The target is a prealbumin-like fold domain-containing protein from Bacillaceae: EKVTGQFEIVKVDAEDETKVLSDAEFEVYKDGKKVDTLRTDKTGKVISQKLEPGTYTLKETKAPQGYKLLKEEIEVVVEADKVVEVQIENAKEL

The starting binder is a nanobody: QVQLVESGGGLVQAGGSLRLSCAASGSISGIKRMGWYRQAPGKQRELVAAILSGGAIQYADSVKGRFTLSRDNAKNTVYLQMNSLKPEDTAVYYCNVKDSGEYWGQGTQVTVSS

The two are predicted to dock like this:
């Protein structure tokens, strides 16, 4: 029997965690295949669709305006019946 | 205050392996990120790998598949297993912990000879 879990991205400024960042876009991959695209809302958050438990890779494809694109990929492990919080930071371009 | 103790650096031939460790102690108020950065001469310090709050792990593209970050929560210790080392991995590796503040180790030299 398959069960599902989710993750939630929380996007913040690297120097000030109280500053949430909207409009960051991420591609979500499982086993090298894209399974979703996510965009943070005006509270700086986005929750994934329900996913089978397992390891997923996040790649930022659009940075919030004024911020550097995150070059690093993020591995997140989705666990059954849990919502895993992933806090991700961007540095300002300045 | 947080104290960081790094170990495991050294000289190794290309293709070899090293394991770095970093133990955090002191007044830790909830770790938001813990991991490793590196800096080669003449280059900016760059992220190698970090464990984020909630357990997700961030890796630089250049090390993904070769380096593995793990954590022993009982010891507040992270380990960086570095396999298939290349000369371009040569750098000073710094442990980094972020809670309400940000803390850096003294750095440990990793040198990969061809």
């Amino acid at each position: 029997e398959k069960v599902t879990g989710q993750f939630e991205i929380v996007k913040v400024d690297a120097e000030d965690e109280t500053k949430v960042l909207s409009d960051a876009e991420f591609e979500v991959y499982k086993d090298g295949k894209k399974v979703d695209t996510l965009r943070t809302d005006k509270t700086g958050k986005v929750i994934s669709q329900k996913l089978e438990p397992g390891t997923y890779t996040l790649k930022e494809t659009k940075a919030p305006q004024g911020y550097k694109l995150l070059k690093e990929e993020i591995e997140v492990v989705v666990e059954a019946d849990k919502v895993v919080e992933v806090q991700i930071e961007n540095a300002k371009e300045l | 205050q947080v104290q960081l103790v790094e170990s495991g650096g050294g000289l190794v031939q290309a293709g070899g392996s090293l394991r770095l460790s970093c133990a955090a102690s002191g007044s830790i108020s909830g770790i938001k990120r813990m991991g490793w950065y590196r800096q080669a001469p003449g280059k900016q310090r760059e992220l190698v790998a970090a464990i984020l709050s909630g357990g997700a792990i961030q890796y630089a593209d250049s090390v993904k598949g070769r380096f593995t970050l793990s954590r022993d929560n009982a010891k507040n210790t992270v380990y960086l297993q570095m396999n298939s080392l290349k000369p371009e991995d040569t750098a000073v590796y710094y442990c980094n912990v972020k809670d309400s503040g940000e803390y850096w180790g003294q750095g440990t030299q990793v040198t990969v000879s061809s």

Residues are numbered sequentially along each chain, not by an antibody scheme. All structures and binding effects here are computational predictions, with no experimental measurements behind them.

The site spans target strand residues Glu73 to Val76 and Val84 to Glu89, plus Thr57 and loop residues Ala14, Glu17, Leu70 and Glu72. It mixes glutamates with hydrophobic side chains. The nanobody's CDR2 runs along the first of these stretches, while its Lys32, Arg33, Lys64 and Lys98 form salt bridges with target glutamates. Each mutant changes the nanobody and is compared with the parent, the best design so far.

## Mutant 1: L52T

Leu52, in CDR2, lightly brushes target Ile74, Val86 and Gln87. With threonine in its place, the modelled interaction gets weaker, and the nanobody cannot be placed with confidence. A shorter, more polar side chain may cover the two hydrophobic target residues less well.

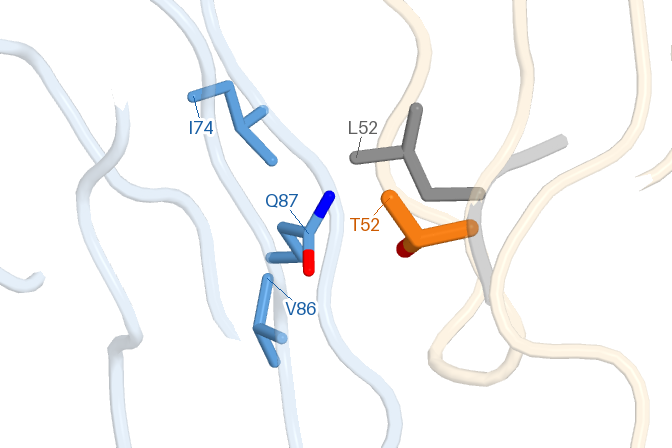
L52T beside target Ile74, Val86 and Gln87, with the old side chain gray, the new one orange and the target's residues blue. Throughout, dashed lines are the polar contacts of just the one model drawn; the text goes by what most predictions agree on, which may be fewer bonds.

## Mutant 2: R33N/Y59N

Arg33, in CDR1, forms a salt bridge with target Glu89. Tyr59, in CDR2, rests against target Glu75 and makes a backbone hydrogen bond with Glu73. Changing both to asparagine weakens the modelled interaction and leaves the pose uncertain. A positive charge and a broad aromatic surface disappear together, and either loss could matter.

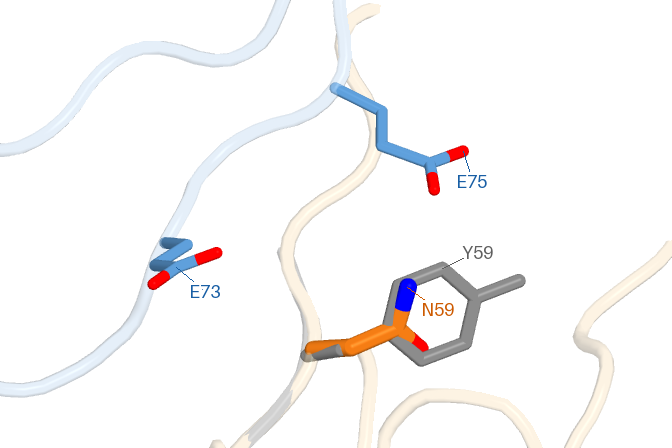
Y59N overlaid on the parent's pose, with target Glu73 and Glu75.

## Mutant 3: K32P/S53Y

Lys32 of CDR1 lies against target Glu17 and pairs with its charge, while Ser53 of CDR2 grazes target Glu85 and Gln87. The modelled interaction is weaker, with no dependable pose. Proline removes the charge and constrains the backbone, and tyrosine may be too bulky for the serine's place.

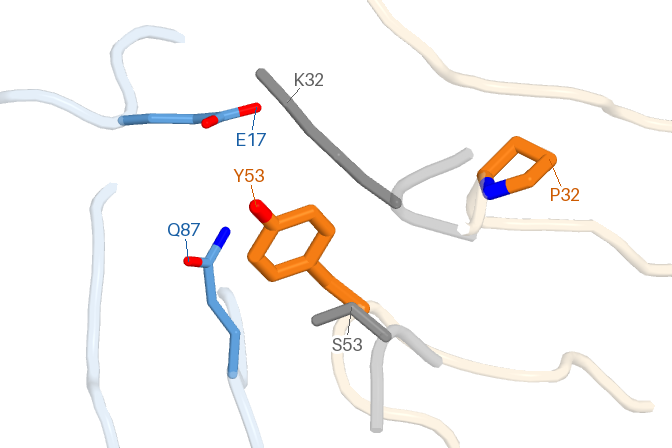
K32P/S53Y overlaid on the parent's pose, with target Glu17 and Gln87.

## Mutant 4: L52D

Aspartate replaces the leucine that skims target Ile74, Val86 and Gln87. This gives a weaker modelled interaction and no reliable placement. A carboxylate is probably a poor neighbour for hydrophobic side chains, particularly on an already acidic surface.

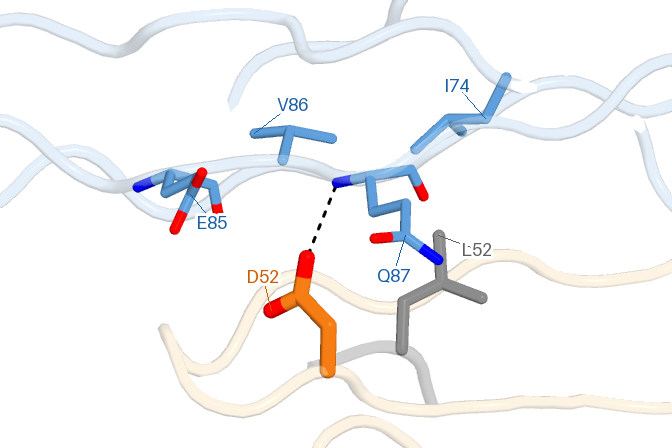
L52D near target Ile74, Glu85, Val86 and Gln87.

## Mutant 5: K32L/K98S

Lys32 pairs with target Glu17. Lys98, in CDR3, pairs with target Glu89 and hydrogen-bonds to the backbone of Ala14. Without the two lysines, the modelled interaction weakens and the pose is unresolved. Neither leucine nor serine can form a salt bridge, so lost charge pairing is a likely cause, though the shares of the two positions are unknown.

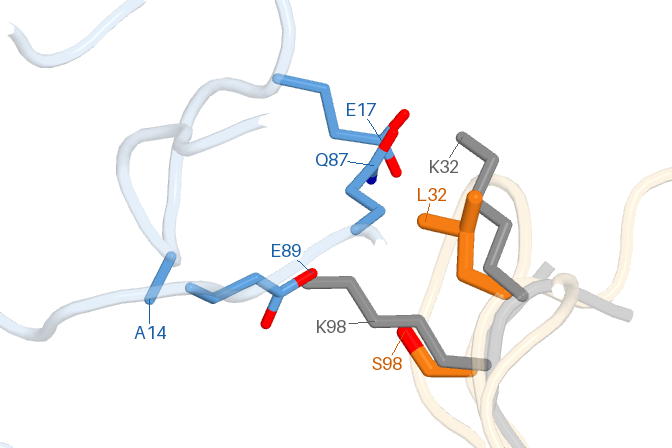
K32L/K98S overlaid on the parent's pose, with target Ala14, Glu17, Gln87 and Glu89.

## Mutant 6: Y59D/K98D

Aspartates replace Tyr59, which meets target Glu73 and Glu75, and Lys98, which reaches target Ala14 and Glu89. The result is a weaker modelled interaction, without a trustworthy pose. Both new negative charges would face glutamates in the parent's arrangement, making repulsion plausible.

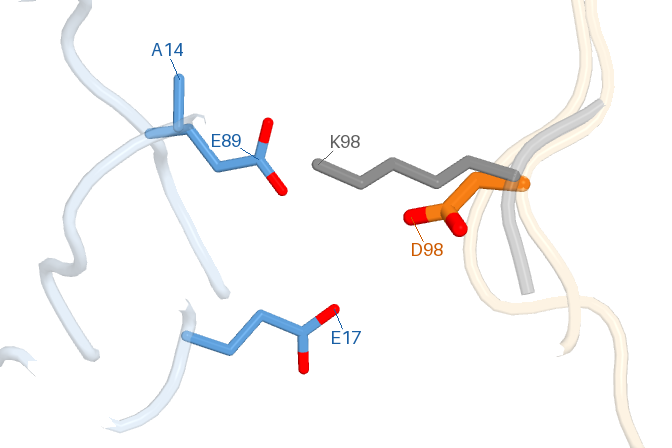
K98D overlaid on the parent's pose, with target Ala14, Glu17 and Glu89.

## Mutant 7: L52Y

Here Leu52, at the edge of target Ile74, Val86 and Gln87, becomes a larger aromatic residue. The modelled interaction gets weaker, and no clear pose emerges. Since smaller polar residues also fare worse, the position may need both leucine's size and its hydrophobicity.

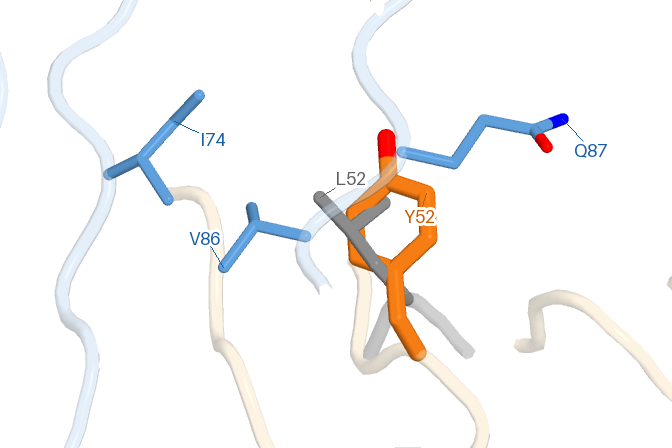
L52Y overlaid on the parent's pose, with target Ile74, Val86 and Gln87.

## Mutant 8: G54K/K98N

Gly54, in CDR2, makes glancing contact with target Val84 and Glu85, and Lys98 holds target Ala14 and Glu89. Together the mutations weaken the modelled interaction and leave the placement in doubt. Net charge is unchanged, which suggests that the location of a lysine matters, or that position 54 takes a side chain poorly.

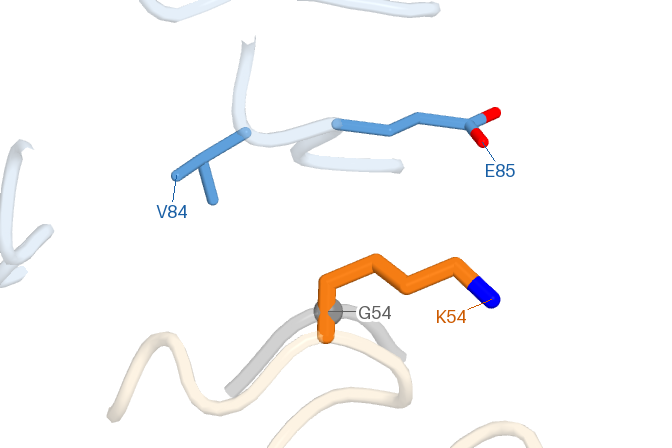
G54K overlaid on the parent's pose, with target Val84 and Glu85.

## Mutant 9: S53T/Q58M

Both positions are in CDR2: Ser53 brushes target Glu85 and Gln87, and Gln58 lies against target Glu72 and Ile74. The modelled interaction gets much stronger, and this mutant becomes the parent.

Met58 keeps the glutamine's contacts and also reaches target Leu70. Thr53 adds a light touch on target Val86, and the nanobody's Lys64 now leans on target Glu73. Flexible, nonpolar methionine seems well suited to Leu70 and Ile74, while threonine's branched side chain may steady the loop. The gain belongs to the pair, since neither mutation is tested alone.

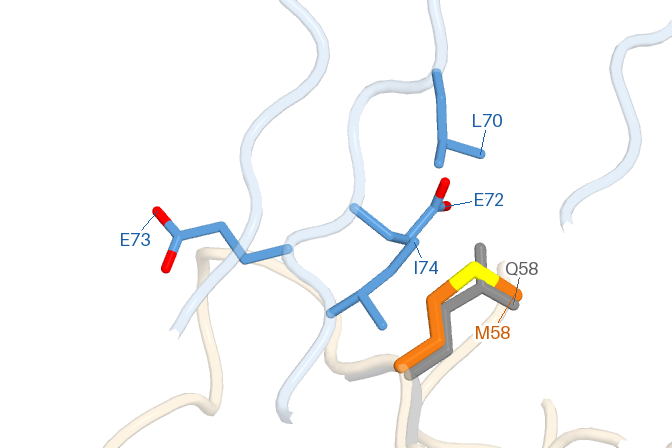
Q58M with target Leu70, Glu72, Glu73 and Ile74.

## Mutant 10: I28L

Ile28 sits in CDR1 and has no lasting contact with the target. The modelled interaction is about the same with leucine, so the parent stays. Leu28 makes no lasting contact either, as might be expected of a conservative swap away from the interface.

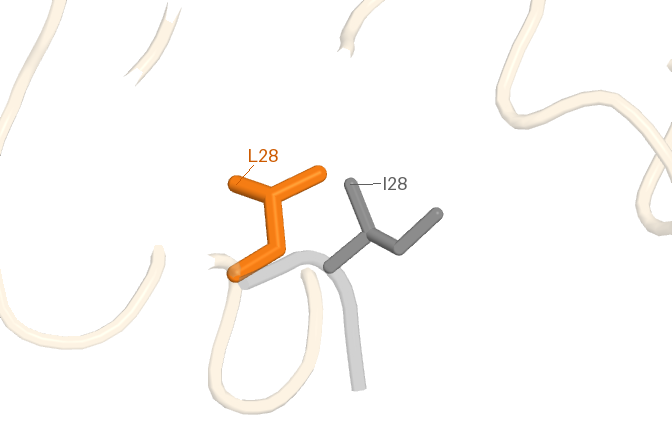
I28L with the two binders superposed and no target residue near enough to draw.

## Mutant 11: M58Y

Met58 nestles against target Leu70, Glu72 and Ile74. Tyrosine makes the modelled interaction weaker. The nanobody adopts a different pose, in which Tyr58 only grazes target Ala14, Glu15 and Ala91. A rigid ring may not fit where the bendable methionine does.

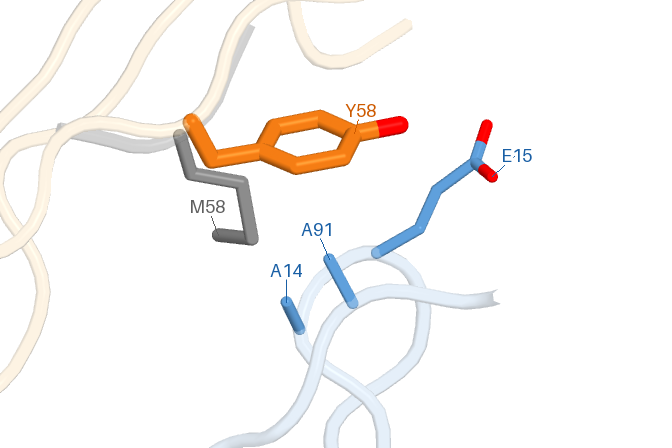
M58Y with the parent overlaid on the mutant's pose, beside target Ala14, Glu15 and Ala91.

## Mutant 12: G54K/I57N

Gly54 skims target Val84 and Glu85, while Ile57, also in CDR2, makes a backbone hydrogen bond with target Glu75. The modelled interaction weakens. Asn57 keeps that bond, but Lys54 finds no stable partner, and the nanobody's Gly55 gains a backbone hydrogen bond with target Val77. The loop may have shifted unfavorably, though either mutation could be responsible.

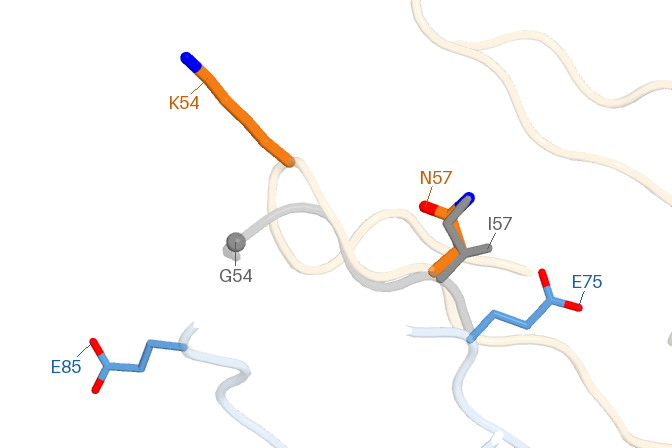
G54K/I57N with target Glu75 and Glu85.

## Mutant 13: R33F/L52Q

Arg33 pairs with target Glu89, and Leu52 lightly meets target Ile74 and Gln87. A weaker modelled interaction follows, along with a changed pose. Phe33 now rests on target Glu75, while Gln52 lies against Ile74 and Glu75 and hydrogen-bonds to the latter's backbone. These new contacts apparently do not make up for the original arrangement and its salt bridge.

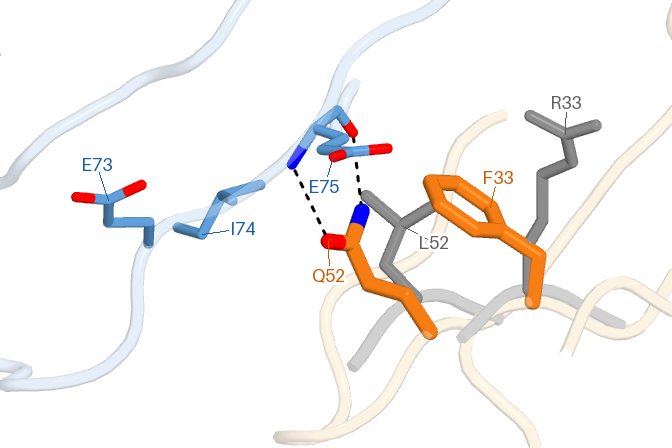
R33F/L52Q with the parent overlaid on the mutant's pose, beside target Glu73, Ile74 and Glu75.

## Mutant 14: G30N

Gly30, in CDR1, makes no persistent contact with the target. Asparagine leaves the modelled interaction essentially unchanged and is not carried forward. It too stays clear of the target, so this spot seems able to take a side chain without benefiting from it.

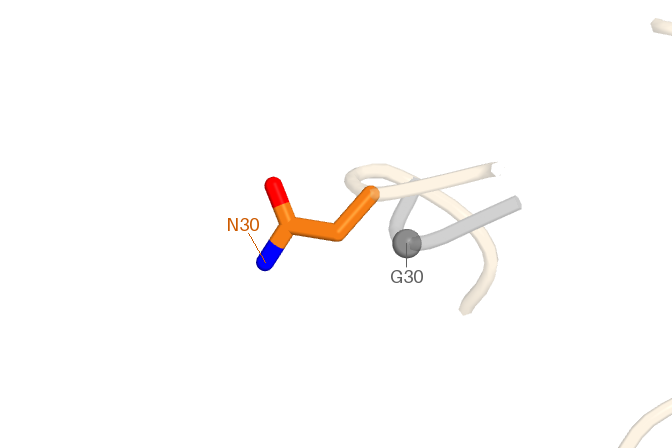
G30N, with no target residue close enough to show.

## Mutant 15: L52Y

Tyrosine again replaces Leu52, now in the parent carrying Thr53 and Met58, where the leucine brushes target Ile74 and Gln87. The modelled interaction gets much weaker, and the pose can no longer be assigned reliably. Seeing a loss in both backgrounds supports the idea that there is too little room for the ring.

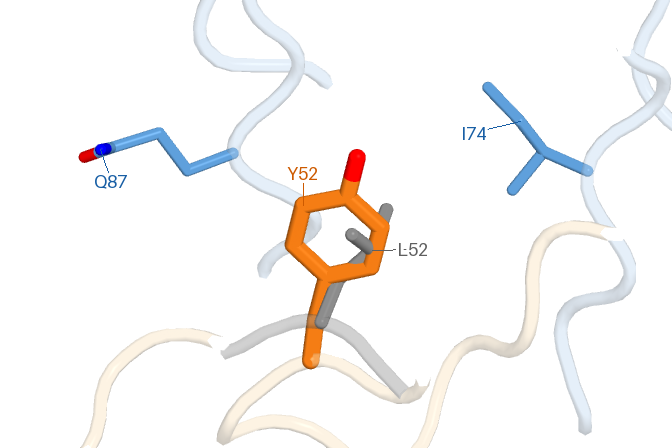
L52Y beside target Ile74 and Gln87.

## Mutant 16: G55N

Gly55 lies in CDR2, without a consistent target contact. With asparagine here, the modelled interaction becomes much stronger, and the mutant takes over as the parent.

Asn55 has no consistent contact either, but its neighbours change. Leu52 settles against target Ile74, Thr53 hydrogen-bonds to the backbone of target Glu85 and Gln87, and Gly54 now has a backbone hydrogen bond with Glu85. In exchange, Ala56 loses target Val76, and Lys64 gives up a hydrogen bond to target Thr57 and its close fit against Glu73, keeping the salt bridge. Asparagine tolerates many of the turn conformations glycine adopts while being less flexible, so it may hold CDR2 in a shape that suits the target strand.

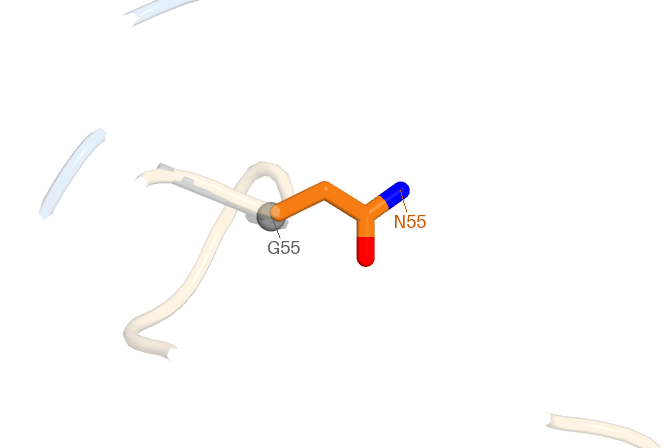
G55N, with no target residue within drawing range.

## Mutant 17: R33P/G54T

Arg33 supplies a salt bridge to target Glu89, and Gly54 bonds through its backbone to target Glu85. The modelled interaction weakens sharply, with no credible pose. Proline removes the charge and may distort the nanobody's backbone, while branched threonine may be unable to adopt the glycine's conformation.

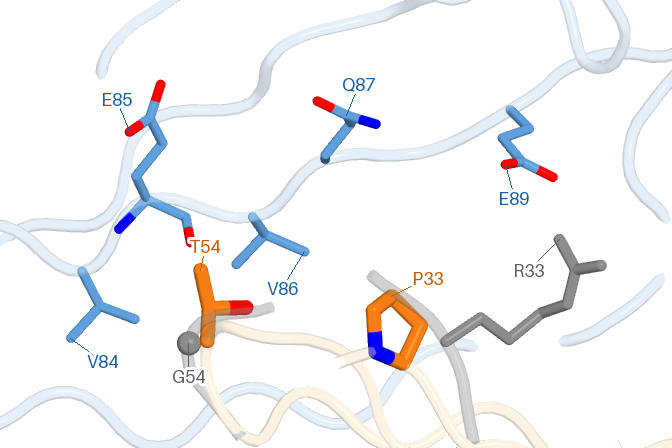
R33P/G54T overlaid on the parent's pose, with target Val84, Glu85, Val86, Gln87 and Glu89.

## Mutant 18: G54E

This time Gly54, with its backbone bond to target Glu85, changes alone. Glutamate gives a weaker modelled interaction. Glu54 holds no regular contact, Thr53 loses its bond to target Gln87, and Asn55 instead rests against target Val77 and hydrogen-bonds to its backbone.

The loop also reaches Val77 in the G54K/I57N mutant. Repulsion from Glu85 may contribute here, but mutants with positive, neutral and negative residues at 54 all fare worse. A need for glycine's backbone freedom fits them all, although only this one isolates the position.

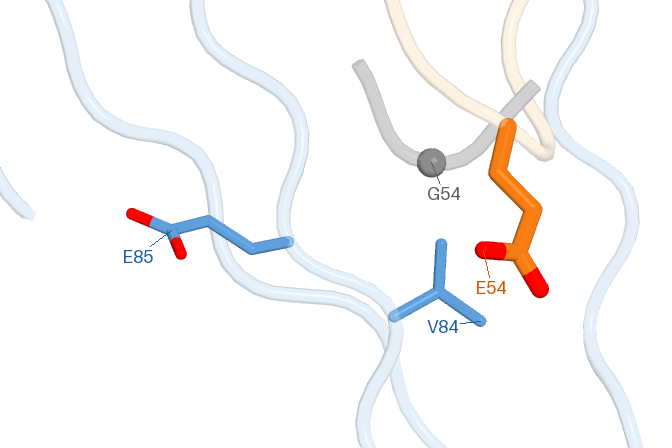
G54E near target Val84 and Glu85.

## Mutant 19: R33F/I57V

Arg33 pairs with target Glu89, and Ile57 shares a backbone hydrogen bond with target Glu75. The modelled interaction gets weaker. Val57 preserves the bond, but Phe33 has no enduring contact. The nanobody's Lys98 also loses its bond to target Ala14, while Lys32 fits more closely against target Glu17. The missing salt bridge is the likelier cause, though an effect of valine cannot be excluded.

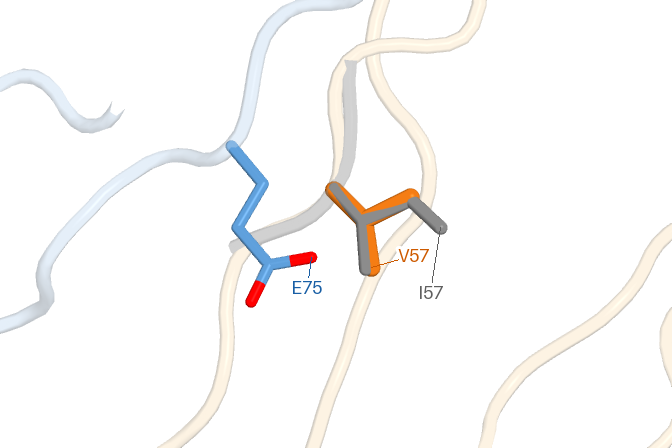
I57V beside target Glu75.

## What this target wants

The best design carries S53T, G55N and Q58M. Its modelled interaction is much stronger than the starting nanobody's, and its predicted interface is moderately confident.

Its sequence is: QVQLVESGGGLVQAGGSLRLSCAASGSISGIKRMGWYRQAPGKQRELVAAILTGNAIMYADSVKGRFTLSRDNAKNTVYLQMNSLKPEDTAVYYCNVKDSGEYWGQGTQVTVSS

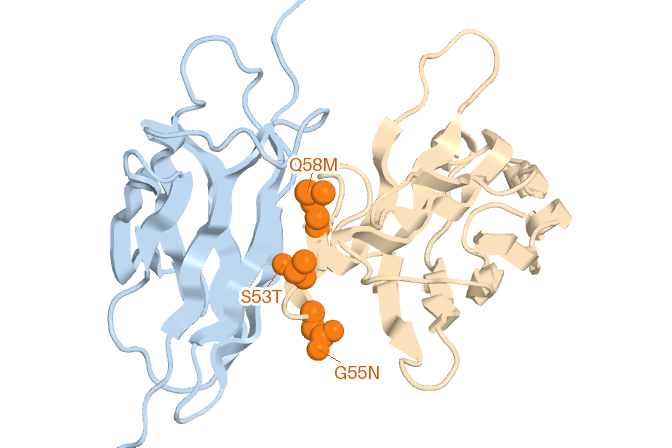
The final complex, with the target pale blue, the nanobody pale orange and the side chains that differ from the start as orange spheres.

The predictions favor a CDR2 that engages the backbone of both target strands. Nanobody Ile57 and Tyr59 bond to target Glu75 and Glu73, while Thr53 and Gly54 bond to the stretch from Glu85 to Gln87. The preferred loop has small threonine at 53, glycine at 54 and asparagine at 55, the last apparently acting through loop shape.

Nonpolar side chains of modest size suit the surface around these bonds. Leu52 covers target Ile74, Ala56 meets Val86, and flexible Met58 spans Leu70, Glu72 and Ile74. Framework Leu47 rests on target Glu72, and the ring of Tyr59 on Glu75.

The predictions also favor keeping positive charges opposite the target's glutamates: Lys32 for Glu17, Arg33 and Lys98 for Glu89, and Lys64 for Glu73. Every mutant that removes Lys32, Arg33 or Lys98 has a weaker modelled interaction, though each carries a second mutation. Lys64 is untested, as is the nanobody's Asp61, which remains near the like charge of target Glu73.

The changes to avoid, by these predictions, are tyrosine at 52 or 58, small polar residues at 52, a side chain at 54, and new acidic residues facing this already acidic site.